# A minibinder against a DUF2202 domain-containing protein

Our target was a DUF2202 domain-containing protein from Gammaproteobacteria, with this sequence: MVILSLIFFSASTQVYAEPKNTKGNNSERNTSIANELSQDEIDSLLFMREEEKMARDVYLTQYESWNDSVFDNIATSEQEHMDAIKPLLDTYNLPDPVIDEIGAFANSELEELYNKLVEDGEASA

We began with this 84-residue minibinder: MSELEESKEKVLNYLSIIYNTADEKDQESIEEIMDAVEDNDFEEGLELIKEFKKRSSMTLGIPVSLLRIMHDNYPNYKIIEVLQ

Structure prediction before any mutation:
């Protein structure tokens, strides 16, 4: 069951298509909290914030359907990464794209992917 | 253009941001993680993240983009054991 959910991430490469990344990692390697992020860094951070939520939401939905604790464990791991990103958004004064509702996303591609992954996981019966 | 390179870039951008917010000791550890990811040593990268989480007070999650790379490229790798 869990392996099936990870395969869903792999099988959805067209929906997983990222925003455009042109350059990112040559920006400041310094400890200043007020440093500006490149647009590529911003785009990556916002996308990853919602991608972690999407993964968490999928596994929480599978947990409700199958009651297998492995889904809850994986969802907890995704929540931990979501939580790791949040302070960075705050530090750089970026709006948090996360909508506090399972299955709701600012990025429509991630919302579509969530719905597809949940539908495929429940249709296996 | 490849999905592998896109996922790597997202992971490296994230780690670069974490590096910039970390103290000098944690920066050294984060740099090791970034080096592993850059070299496509993704299993090593995952293990280094797990070790970092055990000893640092900084919150550092395992990125879904990195797990996806492992799943797509190492289908026999037991990602579940990493997450537990």
């Amino acid at each position: 069951m869990v392996i099936l959910s990870l395969i869903f991430f792999s099988a959805s490469t067209q929906v997983y298509a990222e925003p455009k990344n042109t350059k990112g990692n040559n920006s400041e390697r310094n400890t200043s909290i007020a440093n500006e992020l490149s647009q590529d860094e911003i785009d990556s951070l916002l996308f990853m914030r919602e991608e972690e939520k999407m993964a968490r939401d999928v596994y929480l939905t599978q947990y409700e359907s199958w009651n297998d604790s492995v889904f809850d464990n994986i969802a907890t791991s995704e929540q931990e990464h979501m939580d790791a990103i949040k302070p960075l958004l705050d530090t750089y004064n970026l709006p948090d794209p996360v909508i506090d509702e399972i299955g709701a996303f600012a990025n429509s591609e991630l919302e579509e992917l969530y719905n597809k992954l949940v539908e495929d996981g429940e249709a296996s019966a | 253009m490849s999905e592998l390179e896109e996922s790597k870039e997202k992971v490296l951008n994230y780690l670069s941001i974490i590096y910039n917010t970390a103290d000098e000791k944690d920066q050294e550890s984060i740099e090791e993680i970034m080096d592993a990811v850059e070299d496509n040593d993704f299993e090593e990268g995952l293990e280094l993240i797990k070790e970092f989480k055990k000893r640092s007070s900084m919150t550092l999650g395992i990125p879904v983009s990195l797990l996806r790379i492992m799943h797509d490229n190492y289908p026999n790798y037991k990602i579940i054991e990493v997450l537990q």

The site was mostly helical. The target offered a nonpolar patch of Leu45, Phe47, Met48, Ile85 and Leu88, together with His81 and acidic residues such as Asp40, Glu41, Glu51, Glu52 and Glu78. The binder laid helix 1 across the patch, brought a loop and the start of helix 4 against His81, Glu51 and Glu52, and reached Ile74 with helix 5.

Every structure and outcome here came from computation, and none from experiment. Each mutant was built on the best design so far and compared with it.

## The loop and helix 4

Let's start with P63F. The binder's Pro63 sat in the loop before helix 4, resting against the target's Met48 and His81. The predicted effect on the binder's hold? Far looser. No reliable arrangement of the two proteins emerged, and the edit was dropped. Proline is compact and restricts the backbone, so phenylalanine may have crowded this spot or relaxed a useful turn.

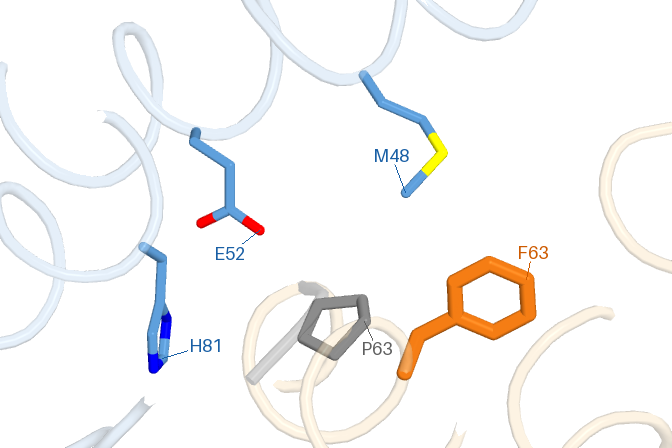
P63F near the target's Met48, Glu52 and His81, with the old side chain in gray, the new one in orange and target residues in blue. Here and below, any dashes link polar atoms that lie close in one sampled model; the discussion ignores those that don't recur across predictions.

The next mutant combined E6Y and V64Y. Glu6, in helix 1, lay near the similarly charged Glu18 of the target. Val64, in helix 4, touched the target's Glu51, Glu52 and Ala55, with a backbone hydrogen bond to Glu52. Following these edits, predicted binding was essentially unaltered, and neither was kept.

Tyr6 found no steady partner. Tyr64 retained the backbone bond and met the target's Phe8, Glu51, Met54 and Ala55, while the binder shifted to bring its Leu67, His71 and Ile79 against Phe8 too. The added contacts brought no net gain, though one edit could have offset the other.

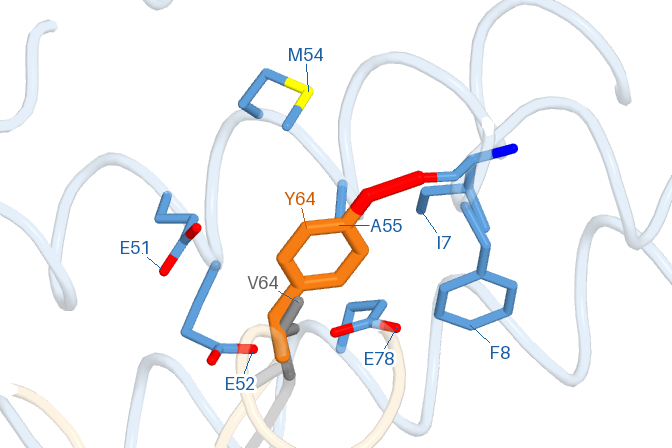
V64Y among the target's Phe8, Glu51, Glu52, Met54 and Ala55.

Further along helix 4, Arg68 only grazed the target's Phe9, Ser12 and Glu51. As for R68Y, the binder ended up binding worse in the prediction, so arginine stayed. Tyrosine made no lasting contact, and as the binder moved, its Lys10 came off the target's Met48. A flexible, positive side chain probably suited the neighbourhood of Glu51 better than a neutral ring.

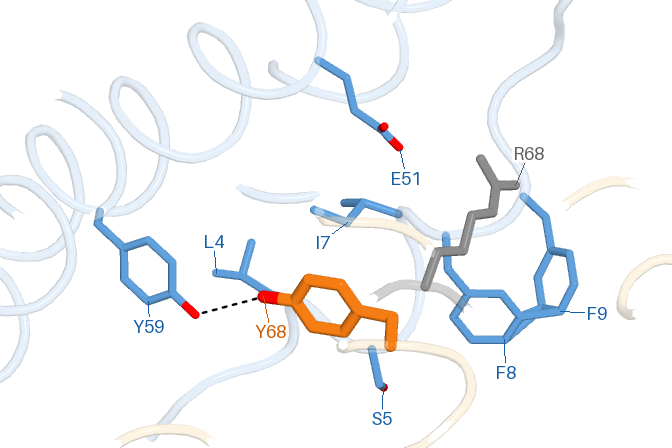
R68Y with the target's Phe8, Phe9, Glu51 and Tyr59.

## Helix 1 and its surroundings

Now take N13R with N20Q, both in helix 1. Asn13 lay against the target's Glu41 and Ser44 and hydrogen-bonded to the serine, while Asn20 brushed the target's Thr31 and Ser32. Were the binder to take on both edits, the prediction said, the result would be a large loss of binding. The complex could not be placed with confidence, and the pair was discarded. Arginine may have been too long for the Ser44 bond, but the two edits could not be judged separately.

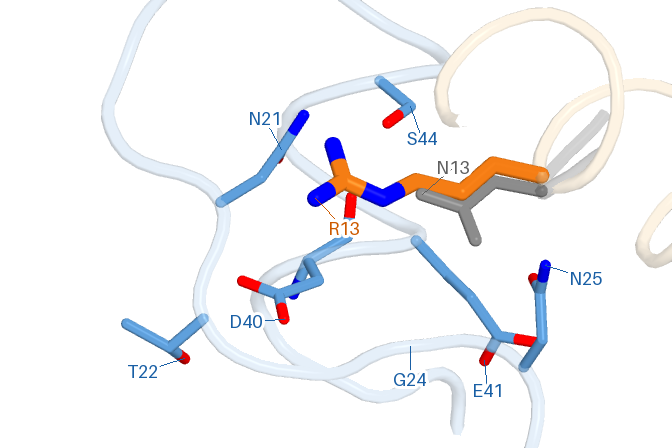
N13R laid onto the earlier design's pose, near the target's Asp40, Glu41 and Ser44.

N20E changed only Asn20, with its faint touch on the target's Thr31 and Ser32. The effect on the modelled hold: far looser, with no dependable pose, so the edit was dropped. Extra negative charge may have been unwelcome beside an acidic site, although such light contacts hardly explained so large a loss.

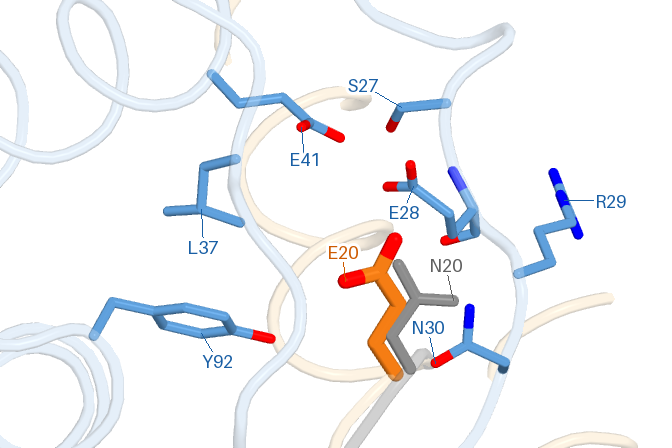
N20E laid onto the earlier design's pose, with the target's Glu28, Arg29, Glu41 and Tyr92.

E9D shortened the binder's Glu9, which sat close to another negative charge, the target's Asp40. Following this edit, computed binding was greatly reduced, and glutamate stayed. There was no trustworthy complex to inspect, and the original contacts did not explain why one methylene group mattered so much.

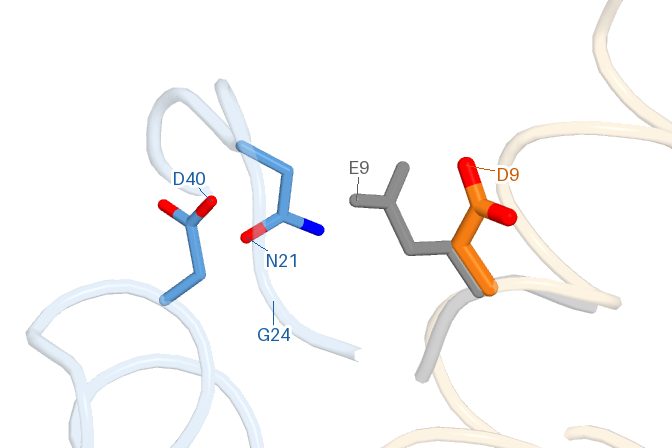
E9D laid onto the earlier design's pose, near the target's Asn21, Gly24 and Asp40.

Then came N20I with L60A. Asn20, as we saw, skimmed the target's Thr31 and Ser32, and Leu60, in the binder's loop, had no steady partner on the target. With this pair, the binder ended up with worse predicted binding, and neither edit went forward.

Ile20 just reached the target's Tyr92, and Ala60 met His81 and formed a backbone hydrogen bond to it. In the shifted pose, the binder's Tyr14 and Leu83 picked up the target's Leu45 and Tyr59, respectively. But the binder's Lys10 left Met48, its Thr59 left Ala84, and its Val64 lost the backbone bond to Glu52. Those losses may have outweighed the gains.

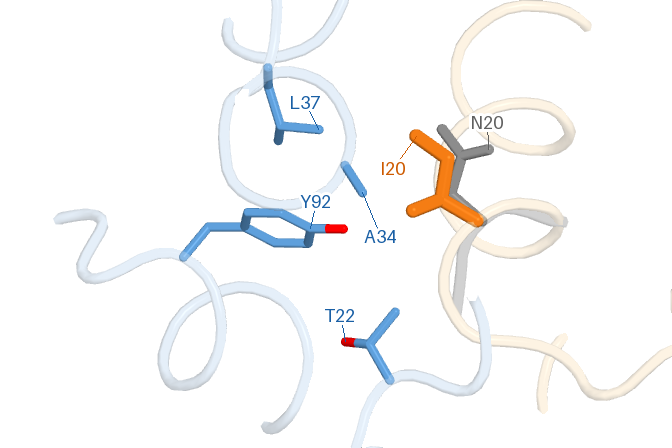
N20I with the old binder laid onto the new pose, near the target's Ala34, Leu37 and Tyr92.

What about N20D, which swapped the amide near the target's Thr31 and Ser32 for an acid of almost the same shape? Were the binder to adopt it, the expected result would be a severe loss of binding. No convincing pose appeared, and Asn20 stayed. Both acids had now failed on their own, which suggested that charge mattered more than length, though the neutral replacements had also lost ground in their paired mutants.

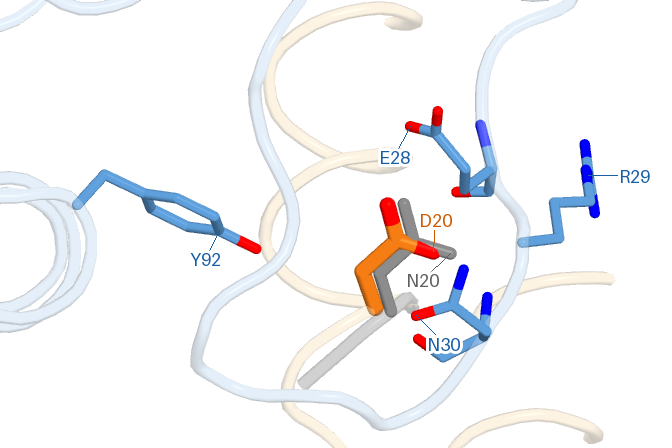
N20D laid onto the earlier design's pose, with the target's Glu28, Arg29, Asn30 and Tyr92.

K53N took us to helix 3, where Lys53 made no consistent contact with the target. Its effect on the predicted hold: much looser, with no well-defined complex. Lysine was retained. The contacts offered no explanation, though asparagine is a poor helix former and might have unsettled the binder's fold.

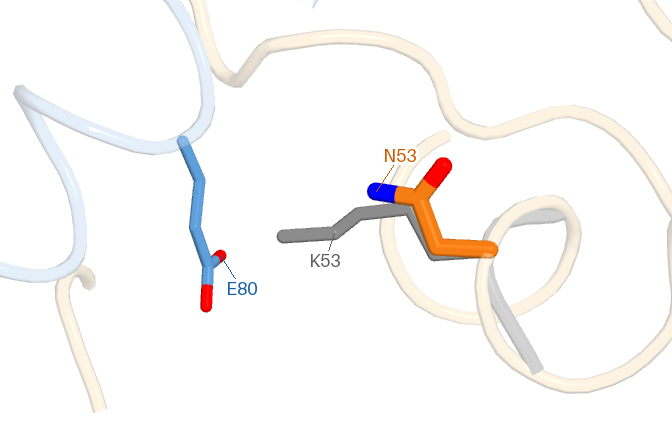
K53N laid onto the earlier design's pose, with the target's Glu80.

Back in helix 1, N13D came with I17E. Asn13 touched the target's Glu41 and hydrogen-bonded to Ser44, and Ile17 nestled among the target's Leu37, Glu41, Leu45 and Leu88. Following these edits, modelled binding was sharply reduced, no reliable pose remained, and both were rejected. Burying a charge among leucines is costly, and either new acid could have repelled Glu41, so both edits were plausible causes.

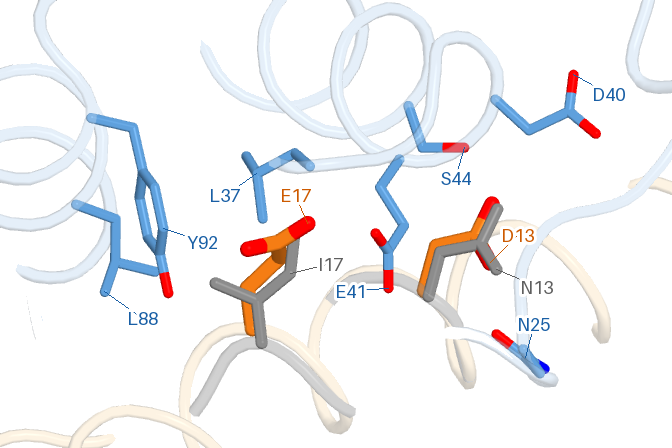
N13D and I17E laid onto the earlier design's pose, near the target's Leu37, Glu41, Ser44 and Leu88.

The binder's Leu12, in the same helix, had no regular contact with the target. As for L12H, the binder ended up binding far worse by computation, without a credible pose, and leucine stayed. The interface gave no reason; perhaps this leucine helped hold the binder's own helices together.

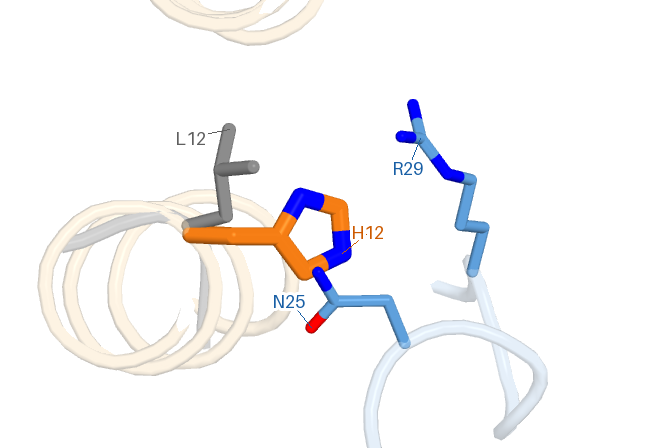
L12H laid onto the earlier design's pose, with the target's Asn25 and Arg29.

## Around the target's Glu78 and Met48

The starting sequence was still the best design so far when L67Q was tried. Leu67, in helix 4, made only glancing contact with the target's Glu78. Were the binder to take on glutamine here, the predicted result would be an improvement in binding. The pose adjusted, and Gln67 hydrogen-bonded to Glu78. An amide can donate a hydrogen bond to a carboxylate, as leucine cannot, which likely explained the gain. L67Q was carried forward.

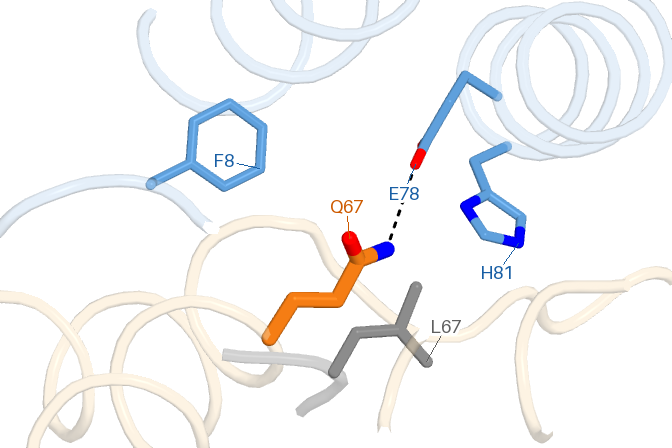
L67Q with the target's Phe8, Glu78 and His81.

K10R was made on that design. Lys10, in helix 1, lay along the target's Ser44, Phe47 and Met48. The effect on the computed hold: tighter. With a shift in pose, Arg10 kept those contacts and added a salt bridge to the target's Glu51. Its longer side chain apparently covered the nonpolar surface while still delivering a positive charge to the acid. K10R joined L67Q in the best design so far.

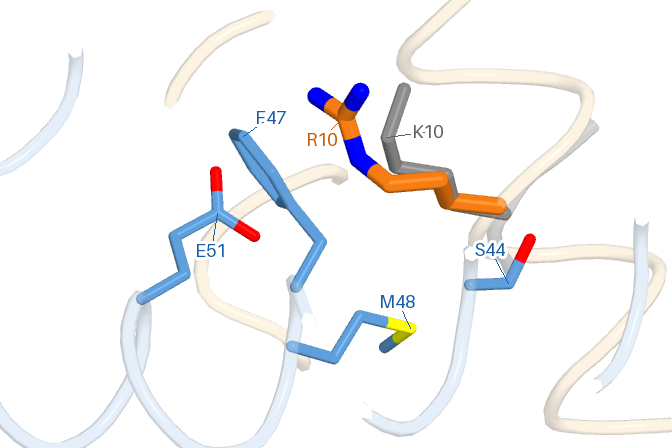
K10R with the target's Ser44, Phe47, Met48 and Glu51.

## Across the site, from helix 5 to helix 1

Q67Y was paired with E81M. Gln67 held the hydrogen bond to the target's Glu78, whereas Glu81, in binder helix 5, had no stable contact with the target. Following these edits, predicted binding was reduced, and both were set aside. The binder moved and Met81 made a backbone hydrogen bond with the target's Tyr59, but Tyr67 engaged nothing consistently. Losing the Glu78 bond was a likely cost, though this mutant did not isolate it.

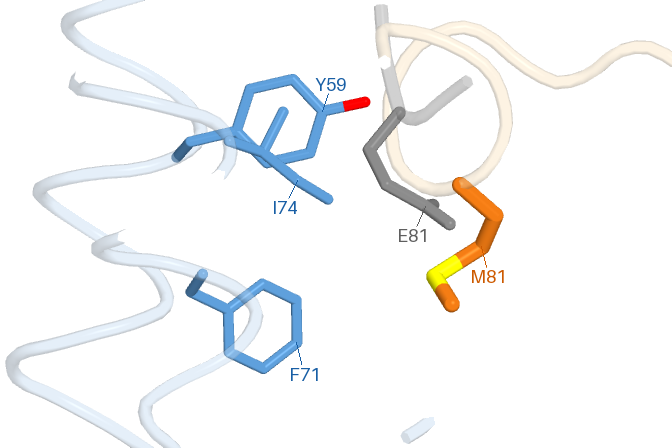
E81M with the target's Tyr59, Phe71 and Ile74.

Y14G and S16P both fell in helix 1. In the best design so far, Tyr14 pressed against the target's Met48, Ile85 and Leu88, and Ser16 lightly touched Glu41. As for this pair, the binder ended up binding far worse in the model, and neither edit survived.

Gly14 scarcely reached Met48, and Pro16 had no steady contact. In the altered pose, the binder's Arg10 lost its salt bridge and its Pro63 came off Met48. Removing the ring probably uncovered the nonpolar patch, and both glycine and proline tend to destabilize helices.

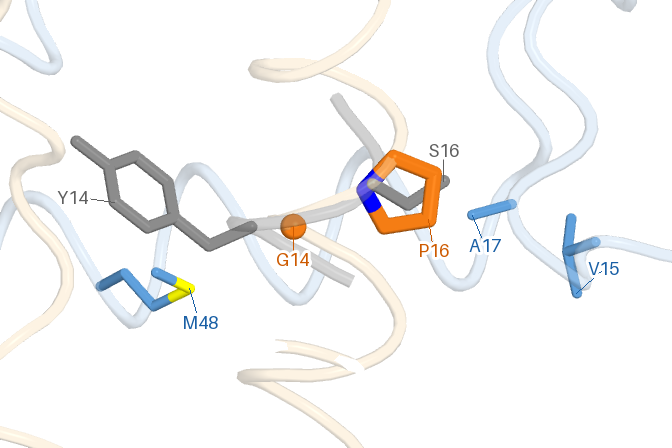
Y14G and S16P with the old binder laid onto the new pose, near the target's Val15, Ala17 and Met48.

Now consider E9Q with E81L. The binder's Glu9 lay near the target's Asp40, and its Glu81 still lacked a partner. Were the binder to give up both acids in this way, the computed result would be a loss of binding, so both stayed.

Gln9 brushed the target's Ser44, and Leu81 settled against the target's Tyr59 and Leu117. But the binder shifted, losing the salt bridge from Arg10 to Glu51, the bond from Gln67 to Glu78, and the contact of Val64 with Ala55. The new nonpolar contacts seemed to come at the expense of more useful polar ones.

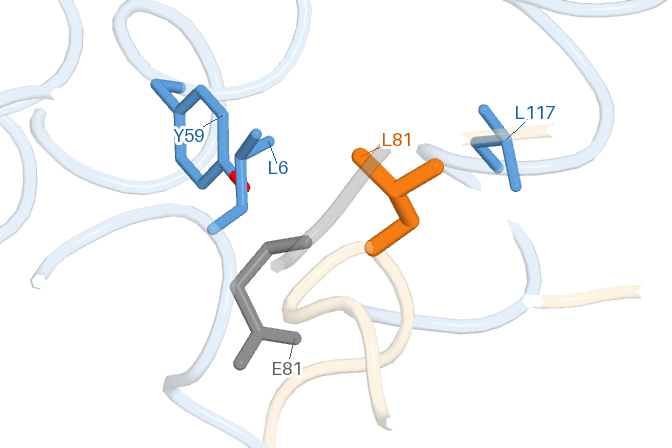
E81L with the old binder laid onto the new pose, near the target's Leu6, Tyr59 and Leu117.

G61S added a side chain in the binder's loop, where Gly61 only just met the target's His81. The effect on the predicted hold: looser, so glycine remained. Ser61 hydrogen-bonded to the target's Glu52, and both it and the neighbouring Ile62 leaned on His81, but the binder's Tyr14 slipped off Ile85. The local gain may have disturbed the seating of helix 1.

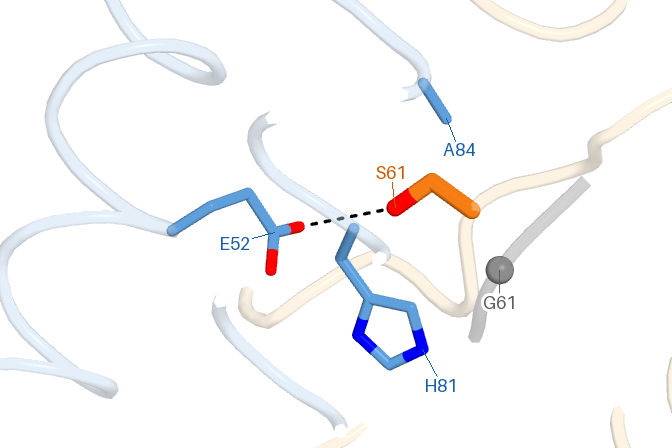
G61S with the old binder laid onto the new pose, near the target's Glu52, His81 and Ala84.

I18V and I80A trimmed two binder isoleucines. Ile18, in helix 1, rested on the target's Leu88, and Ile80, in helix 5, grazed the target's Tyr59. Following these edits, predicted binding was enhanced, and both were kept. Val18 now touched Leu88 only lightly, and Ala80 skimmed the target's Leu4 and Ile74. The pose shifted, so less bulk may have let the binder settle better, but these contacts did not explain the gain, and neither edit could be credited alone.

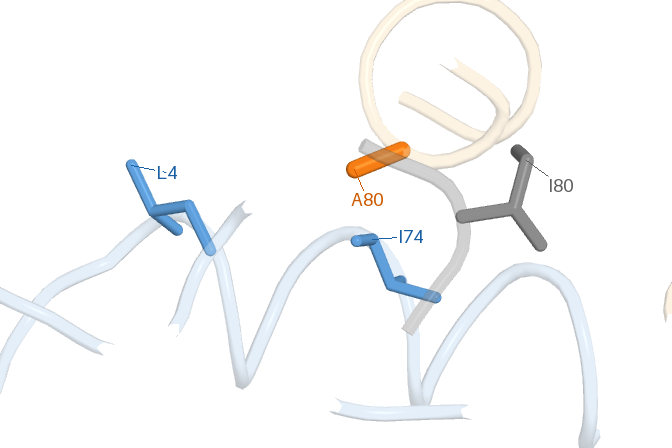
I80A with the old binder laid onto the new pose, near the target's Leu4 and Ile74.

## The whole interface

The best design overall carried K10R, I18V, L67Q and I80A. Its predicted binding was far better than that of the start, and its interface was modelled with confidence.

Here is its sequence: MSELEESKERVLNYLSIVYNTADEKDQESIEEIMDAVEDNDFEEGLELIKEFKKRSSMTLGIPVSLQRIMHDNYPNYKIAEVLQ

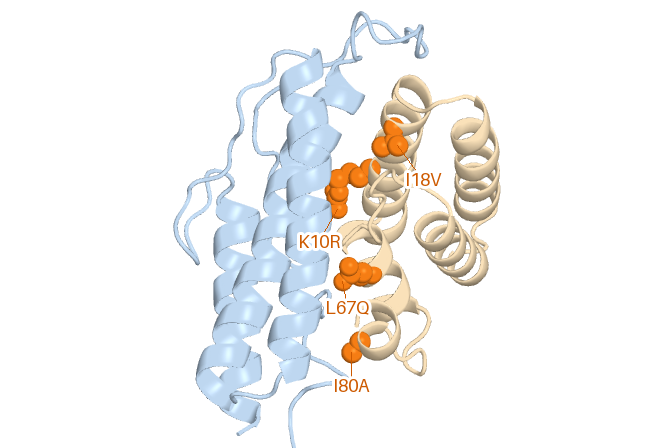
The final complex, with the target in pale blue, the binder in pale orange and the side chains that differ from the start as orange spheres.

So what did this target want from a binder? In helix 1, the predictions favored an aromatic Tyr14 against the target's Met48, His81 and Leu88, a nonpolar Ile17 among the target's leucines, and a small amide, Asn13, bonded to Ser44, although these positions were only changed in paired edits. In the binder's loop they favored compact Gly61 and Pro63, leading into Val64 and its backbone bond to the target's Glu52.

Facing the target's acids, they favored positive charges and hydrogen-bond donors: Arg10 and Arg68, both salt-bridged to Glu51 in the final model, and Gln67, bonded to Glu78. Smaller side chains at binder positions 18 and 80 were favored as a pair.

The predictions argued against new acids or helix breakers in helix 1, against aromatic replacements at binder positions 63 and 68, and against treating peripheral binder residues such as Glu9, Leu12, Asn20 and Lys53 as free to change. They favored new contacts that left the existing ones around the target's Met48, Glu51 and Glu78 in place.